An exposed protein surface that mixes oily side chains with charged ones poses a double problem: a binder must shield the nonpolar atoms from water without stranding a charge. The target here, a DUF2087 domain-containing protein from Clostridia, presents such a surface, largely on helices, and the binder is a nanobody. All structures and outcomes below come from computational prediction, and none has been measured at the bench.

Target sequence: MEIKIKQFLDNQGRLKQLPAKNRVRQEVFRYLSSKFEDDRIYNEKEVNQILTEWSTIGDYFILRRGLVDSQLLNRMADGSQYWKNIIQDKGGKNNGQLSE

Starting nanobody: DVQLVESGGGLVQPGGSLRLSCAYSGSLGSSYFMDWYRQAPGKERELVAGIGVYANYPADSTNYADSVKGRFTISRDSAKNTVYLQMNSLKPEDTAVYYCNAEVDRGGRSVQYWGQGTQVTVSS

This is the structural model for those sequences.
């Protein structure tokens, strides 16, 4: 757990508030992604259960979409399967620039 | 049930502008995402712009593909149940079918609704 997101967690390490600033929100999403196992396929209910376990904000839908939009989780288009995106770092690159 | 209808596509010269509209009907719930995607022939459908709508955090979740930043603007008119994509400084590479998409939560399931698409052609 990084010090700069501590204010958004409760005493049990659950997210209690989603940060407004994008940089901090991305750190929150990285933290939440750490609760998922590598090399495992999840169904949507399992993803919701993990996010519900690790947050008190009551809106796993926003968190789930945030993980996908941040390329920390990948999913089938119909939402039937989710997994940690191990190869997502290779996505772009065709703009002739390095992404950071 | 949610239905989406795009309009505003057409033929335009490079440097021109178009405004796409996506009228929706049905309930989206308290949190949802409205997105514009596009697909050119032989290419994958790609996200162009998105707006996440929350009870507490409207507007602060807009995002854009790098290729359209500064040229395209997503917006909404809640009174008309409509999302817009203002496209300025259009380029031939913007030629594609543009799709409106809504992602909503139904009992813990992500459900996506797609419009039929509207053609945008940028040609001199």
């Amino acid at each position: 757990m990084e010090i700069k997101i501590k204010q958004f967690l409760d005493n049990q390490g659950r997210l209690k508030q989603l940060p407004a600033k994008n940089r901090v929100r991305q750190e929150v999403f990285r933290y939440l992604s750490s609760k998922f196992e590598d090399d495992r396929i999840y169904n949507e209910k399992e993803v919701n259960q993990i996010l519900t376990e690790w947050s008190t904000i009551g809106d796993y839908f926003i968190l789930r979409r945030g993980l996908v939009d941040s390329q920390l989780l990948n999913r089938m288009a119909d939402g039937s399967q989710y997994w940690k995106n191990i190869i997502q770092d290779k996505g772009g690159k065709n703009n002739g620039q390095l992404s950071e | 049930d949610v239905q989406l209808v795009e309009s505003g596509g057409g033929l335009v010269q490079p440097g021109g502008s178009l405004r796409l509209s996506c009228a929706y009907s049905g309930s989206l719930g308290s949190s949802y995402f409205m997105d514009w995607y596009r697909q050119a022939p032989g290419k994958e459908r790609e996200l162009v712009a998105g707006i996440g709508v929350y009870a507490n955090y409207p507007a602060d979740s807009t995002n854009y593909a790098d290729s359209v930043k500064g040229r395209f603007t997503i917006s909404r008119d809640s009174a008309k149940n409509t999302v817009y994509l203002q496209m300025n400084s259009l380029k031939p590479e913007d030629t594609a079918v543009y799709y409106c998409n809504a992602e909503v939560d139904r009992g813990g399931r992500s459900v996506q609704y797609w419009g039929q698409g509207t053609q945008v052609t940028v040609s001199s």

Residues are numbered sequentially along each chain, without an antibody numbering scheme. Initially, the binder's S31, F33 and Y54 cover the target's F61 and I62, while its acidic D35, E103 and D105 pair with the target's R64, R65 and R75. Each round modifies the incumbent, the best design so far, and is compared with it.

## Round 1: G108F

G108F, in CDR3, is predicted to destabilize the complex. The glycine backbone hydrogen-bonds to the target's N48, Y60 and R64. Phenylalanine keeps the first two bonds and lies against N48, Q49 and Y60, but loses the bond to R64. The added packing, much of it on polar residues, apparently does not compensate, and glycine stays.

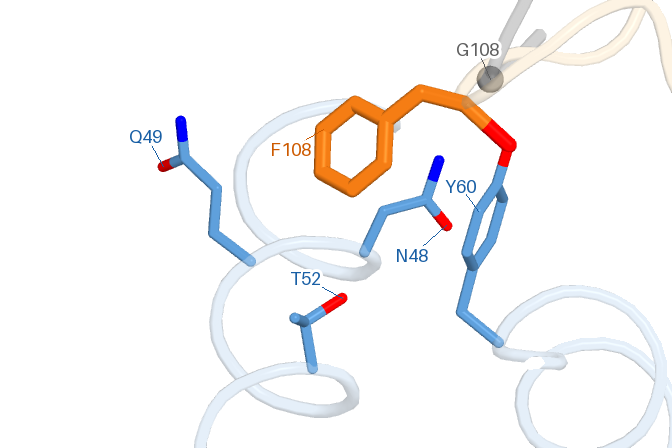
G108F near target N48, Q49, T52 and Y60, with the old side chain gray, the new one orange and target residues blue. Only one of the repeated predictions is pictured each time, with dashes for its possible hydrogen bonds; the text goes by what most predictions agree on, which may be fewer bonds.

## Round 2: S31G

S31G, in CDR1, leaves the ranking essentially unchanged. Serine hydrogen-bonds to the target's D59 and rests on I62, whereas glycine only grazes F61. The contacts do not explain why this loss is tolerated. With nothing gained, the incumbent stands.

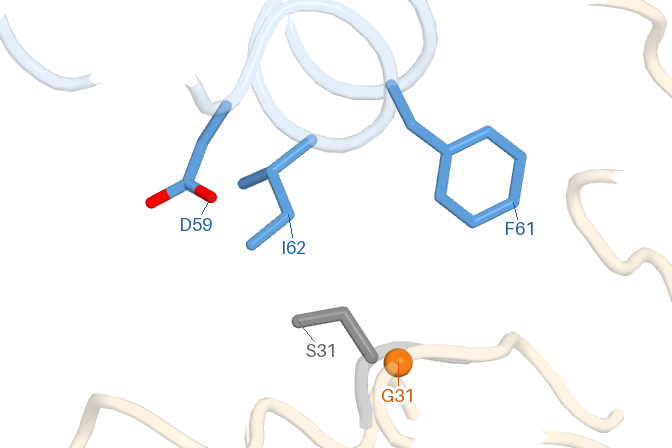
S31G beside target D59, F61 and I62.

## Round 3: S31Y+Y54L+E103K+R109K

S31Y+Y54L+E103K+R109K ranks far worse and is discarded. No reliable binding arrangement emerges, so only the old contacts can guide us. The binder's E103 forms salt bridges with the target's R65 and R75, and lysine would bring a positive charge between them. Repulsion is plausible, but the binder's S31 and Y54, both in contact with target I62, change too, so no single cause is established.

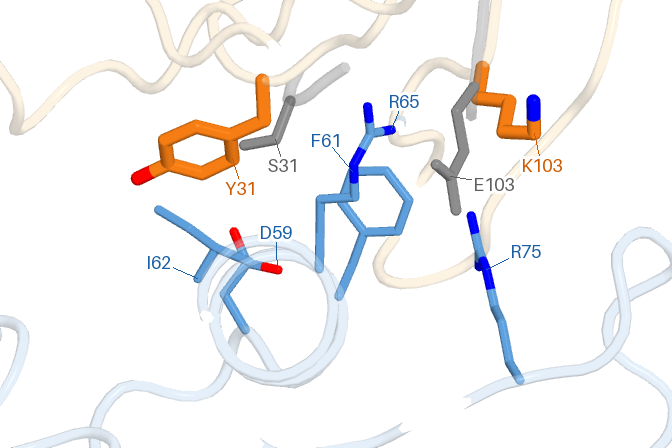
E103K and S31Y with target D59, F61, I62, R65 and R75.

## Round 4: F33W+Y57W+E103G+V104P

F33W+Y57W+E103G+V104P is predicted to be severely damaging, and the variant cannot be placed with confidence. In the incumbent, which stays, Y57 and V104 only brush the target, while F33 and E103 both engage its F61 and R65. Tryptophan could crowd that spot, glycine removes the salt-bridging carboxylate, and proline constrains CDR3. Any of these might contribute.

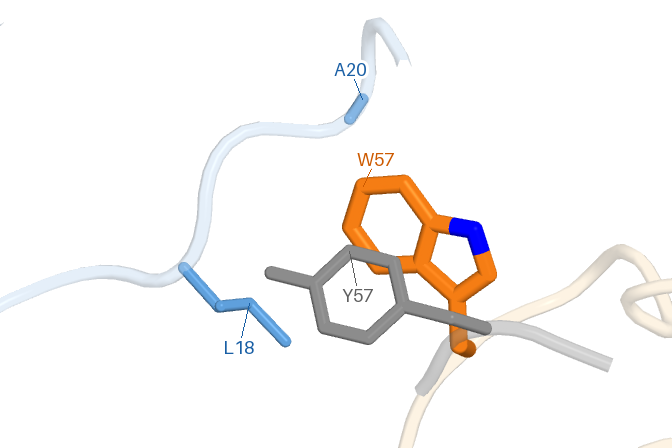
Y57W near target L18 and A20, with the variant laid onto the earlier design's pose.

## Round 5: F33L

F33L is computed to be unfavorable and is dropped. The CDR1 phenylalanine lies against the target's F61 and R65, but with leucine the binding geometry becomes uncertain. A flat aromatic ring can pack with both another ring and an arginine, which a smaller, branched side chain probably does less well.

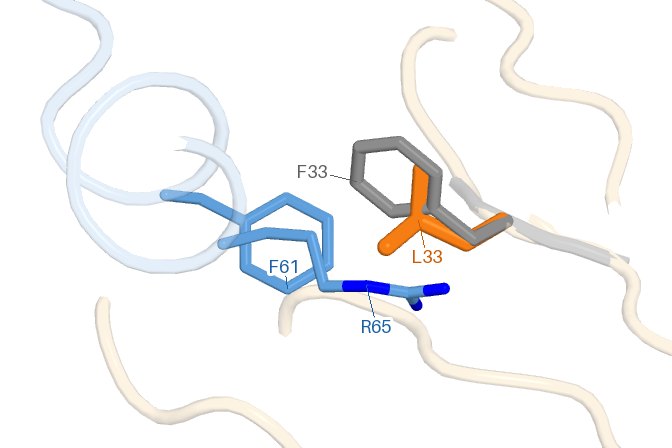
F33L beside target F61 and R65, with the variant superimposed on the earlier design's pose.

## Round 6: G108S

G108S ranks worse, so glycine again remains. Of the backbone bonds to the target's N48, Y60 and R64, only that to Y60 survives. The binder's G107 gains a bond to Y60 and its S110 meets F61, but its D105 loses a bond to Y60 and approaches the like-charged target D59. Even a small side chain seems able to rearrange this loop.

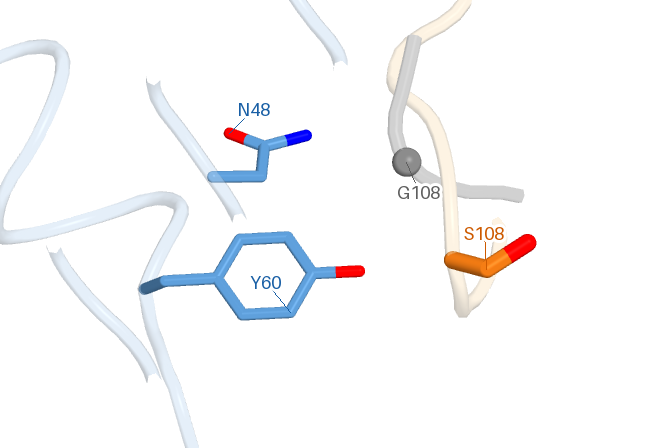
G108S with target N48 and Y60.

## Round 7: Q112R

Q112R, in CDR3, is predicted to stabilize the complex and becomes the incumbent. Glutamine makes only glancing contact with the target's R75 and A77. Arginine sits close to R75, a pairing of like charges that would ordinarily be a liability, so the contacts do not account for the gain.

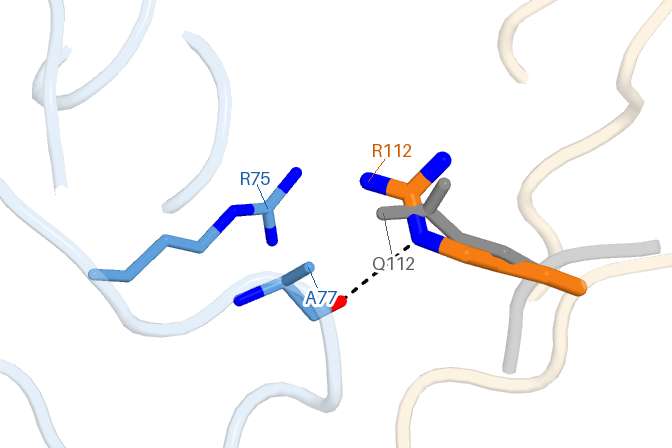
Q112R near target R75 and A77.

## Round 8: S31G

S31G, now alongside R112, is predicted to destabilize the complex and is not kept. The hydrogen bond to the target's D59 disappears as before. This time the nanobody also repositions, its F33 leaving target I62 and its D105 no longer resting on Y60. Comparison with round 2 suggests that the cost of removing this side chain depends on the surrounding design.

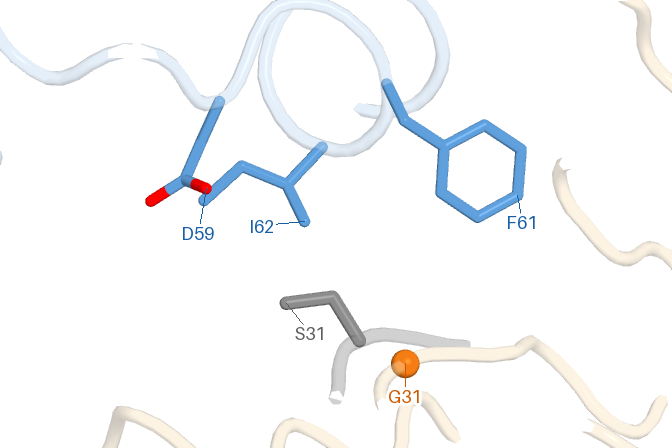
S31G with target D59, F61 and I62.

## Round 9: F33Y

F33Y ranks worse than the incumbent, which is retained. Phenylalanine here touches the target's F61, I62 and R65, while tyrosine keeps only F61 and R65. The binder also moves, separating its D105 from packing with target Y60. In this setting, the extra hydroxyl may be hard to accommodate without disturbing neighboring contacts.

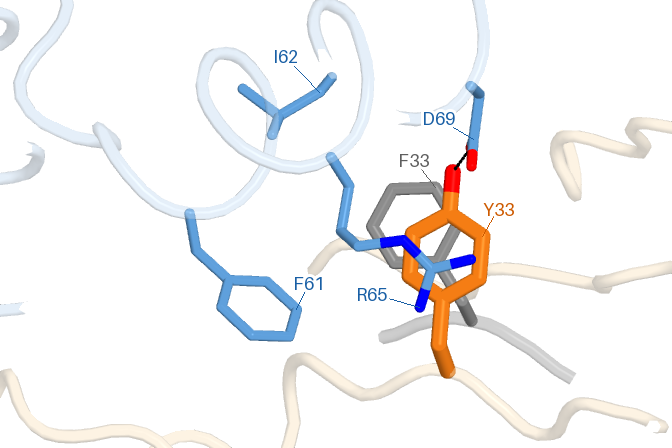
F33Y among target F61, I62, R65 and D69.

## Round 10: G108Y

G108Y is predicted to be tolerated, with no clear change in rank, and is not adopted. The backbone keeps its bond to the target's Y60 but loses that to N48. As the nanobody resettles, its S31 and Y54 reach target F61 and its framework Y37 reaches A77, while its S31, F33 and D105 give up contacts with D59, I62 and Y60, respectively. Gains and losses appear to cancel, so glycine is not strictly required here.

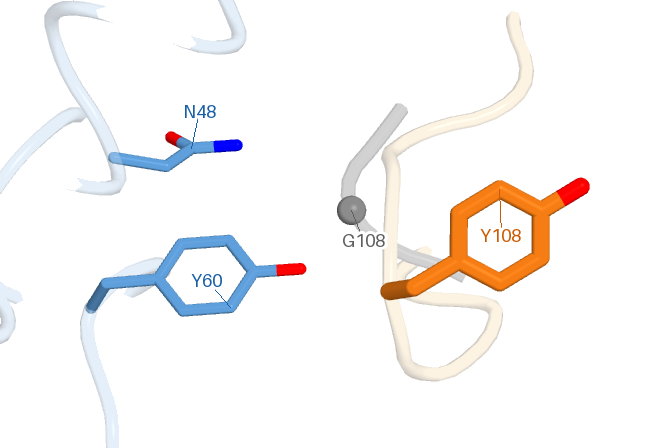
G108Y beside target N48 and Y60.

## Round 11: S31T

S31T is computed to be favorable and joins R112 in the incumbent. Threonine preserves serine's hydrogen bond to the target's D59 and adds packing against D59, F61 and I62, although the binder's F33 loses touch with I62. A hydroxyl paired with a methyl group plausibly suits this boundary between an acid and a hydrophobic patch.

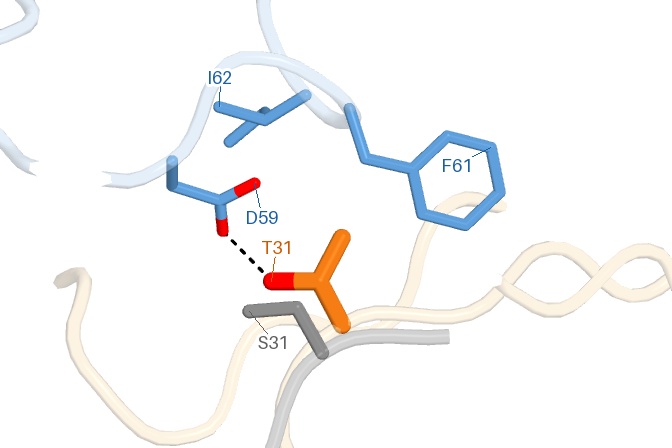
S31T with target D59, F61 and I62.

## Round 12: F33Y+D35S+Y54I+R109Y

F33Y+D35S+Y54I+R109Y is predicted to destabilize the complex greatly and is set aside. It yields no trustworthy geometry. Serine cannot reproduce the salt bridge from binder D35 to target R65, and the residues covering the target's F61 and I62 change simultaneously. The binder's R109 has little contact to lose, but the effects cannot be separated.

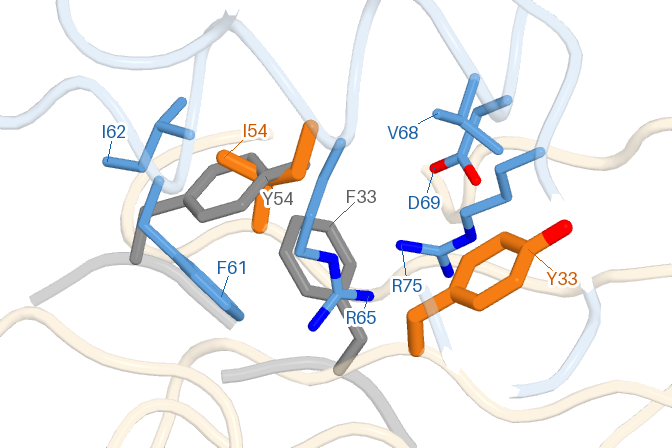
F33Y and Y54I near target F61, I62, R65, V68, D69 and R75.

## Round 13: F33Y+D35F+V104T+G108N

F33Y+D35F+V104T+G108N ranks far below the incumbent, which stays. Again the placement is unresolved. Phenylalanine removes the acid that pairs with the target's R65, while asparagine may disturb the backbone bonds to its N48 and Y60. This round and the previous one hint that binder D35 matters, though both also carry F33Y, which is unfavorable alone in round 9.

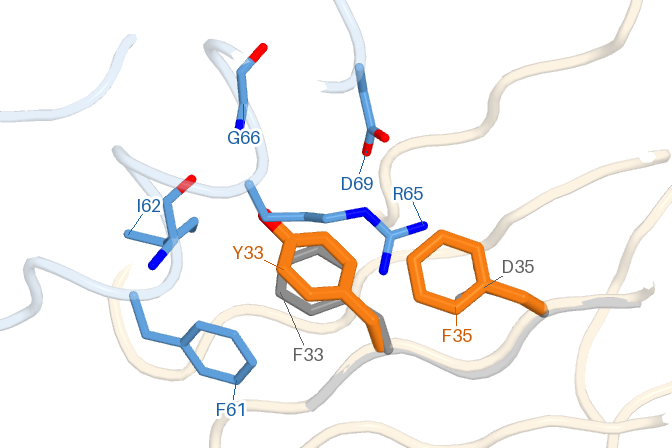
F33Y and D35F near target F61, I62, R65, G66 and D69, with the variant overlaid on the earlier design's pose.

## Round 14: D105N

D105N, in CDR3, is predicted to be highly damaging and is rejected. Aspartate hydrogen-bonds to the target's Y60 and packs against Y60 and F61. Neutral asparagine keeps F61 but bonds to D59 instead, and the nanobody reorients. Its Y37 and R45 meet target A77 and its Y57 moves from I62 to A20, while its T31 and G108 lose their bonds to D59 and N48. In this design, the new contacts seem a poor exchange for the old.

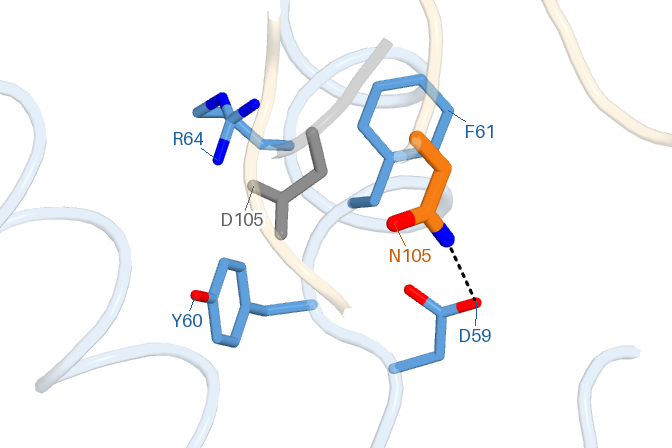
D105N among target D59, Y60, F61 and R64.

## Round 15: Y54F

Y54F, in CDR2, is computed to be unfavorable, so tyrosine stays. Both rings rest on the target's I62, yet the binder changes position. Its Y37 and R45 reach target A77, but its T31, D105 and G108 lose contacts with D59, Y60 and N48, respectively, and its E103 nears the like-charged target E44. The local contacts do not reveal why losing a hydroxyl has this effect.

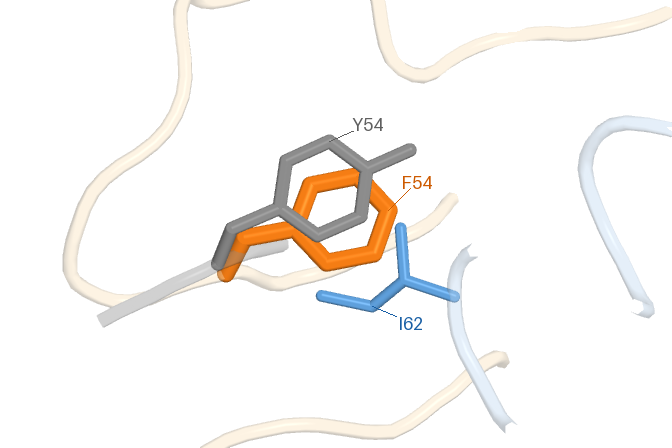
Y54F beside target I62.

## Round 16: F33Y+Y54G+N56Y+D105N

F33Y+Y54G+N56Y+D105N is predicted to be advantageous and becomes the incumbent. In CDR2, G54 gives up the contact with target I62, while position 56, previously without a lasting contact, now lays a tyrosine against the target's L18, R25, F29 and I62. The binder's Y33 retains target F61 and R65, and its N105 trades Y60 for a bond to D59.

The nanobody moves much as in round 14, gaining framework contacts with target A77 and losing the bonds from its T31 to D59 and from its G108 to N48. F33Y and D105N are each unfavorable alone, so context evidently matters. Perhaps G54 makes room for Y56, whose broad packing supports the new orientation, but neither substitution is tested separately.

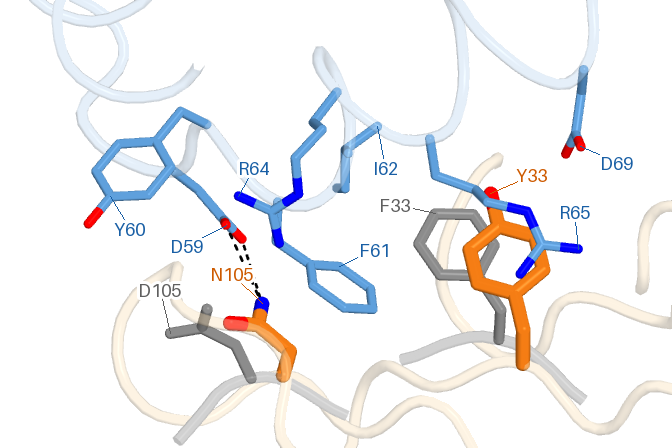
F33Y and D105N with target D59, Y60, F61, I62, R64, R65 and D69.

## What the target asks of a binder

The best design overall is that of round 16, carrying S31T+F33Y+Y54G+N56Y+D105N+Q112R. It ranks far better than the start, and its interface is predicted with confidence.

Final nanobody: DVQLVESGGGLVQPGGSLRLSCAYSGSLGSTYYMDWYRQAPGKERELVAGIGVGAYYPADSTNYADSVKGRFTISRDSAKNTVYLQMNSLKPEDTAVYYCNAEVNRGGRSVRYWGQGTQVTVSS

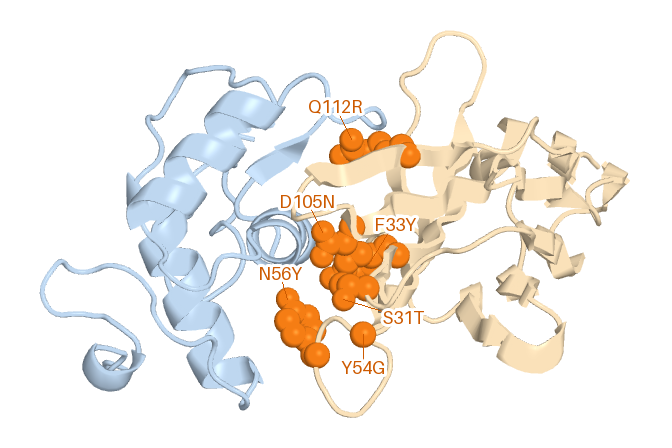
The final complex, with the target pale blue, the binder pale orange and side chains that differ from the start as orange spheres.

The predictions favor covering the target's F61 and I62, using threonine at binder position 31 and an aromatic ring at 33. In the best design, Y56 extends that cover toward target L18 and F29, while framework Y37, R45 and W114 gather on target A77.

Around this core, the models favor acids at binder positions 35 and 103, both pairing with target R65 and the latter also with R75, although neither is varied alone. The binder's G108 backbone and S110 hydrogen-bond to target R64. Its R112 ends up forming a salt bridge with target E44 and a hydrogen bond with Y82, despite nearby positive charges.

The predictions discourage removing those two acids, putting leucine at 33 or trimming 31 to glycine, and no tested replacement improves on G108. They favor Y33 and N105 only in the combination that includes G54 and Y56, so these four are best treated as a set.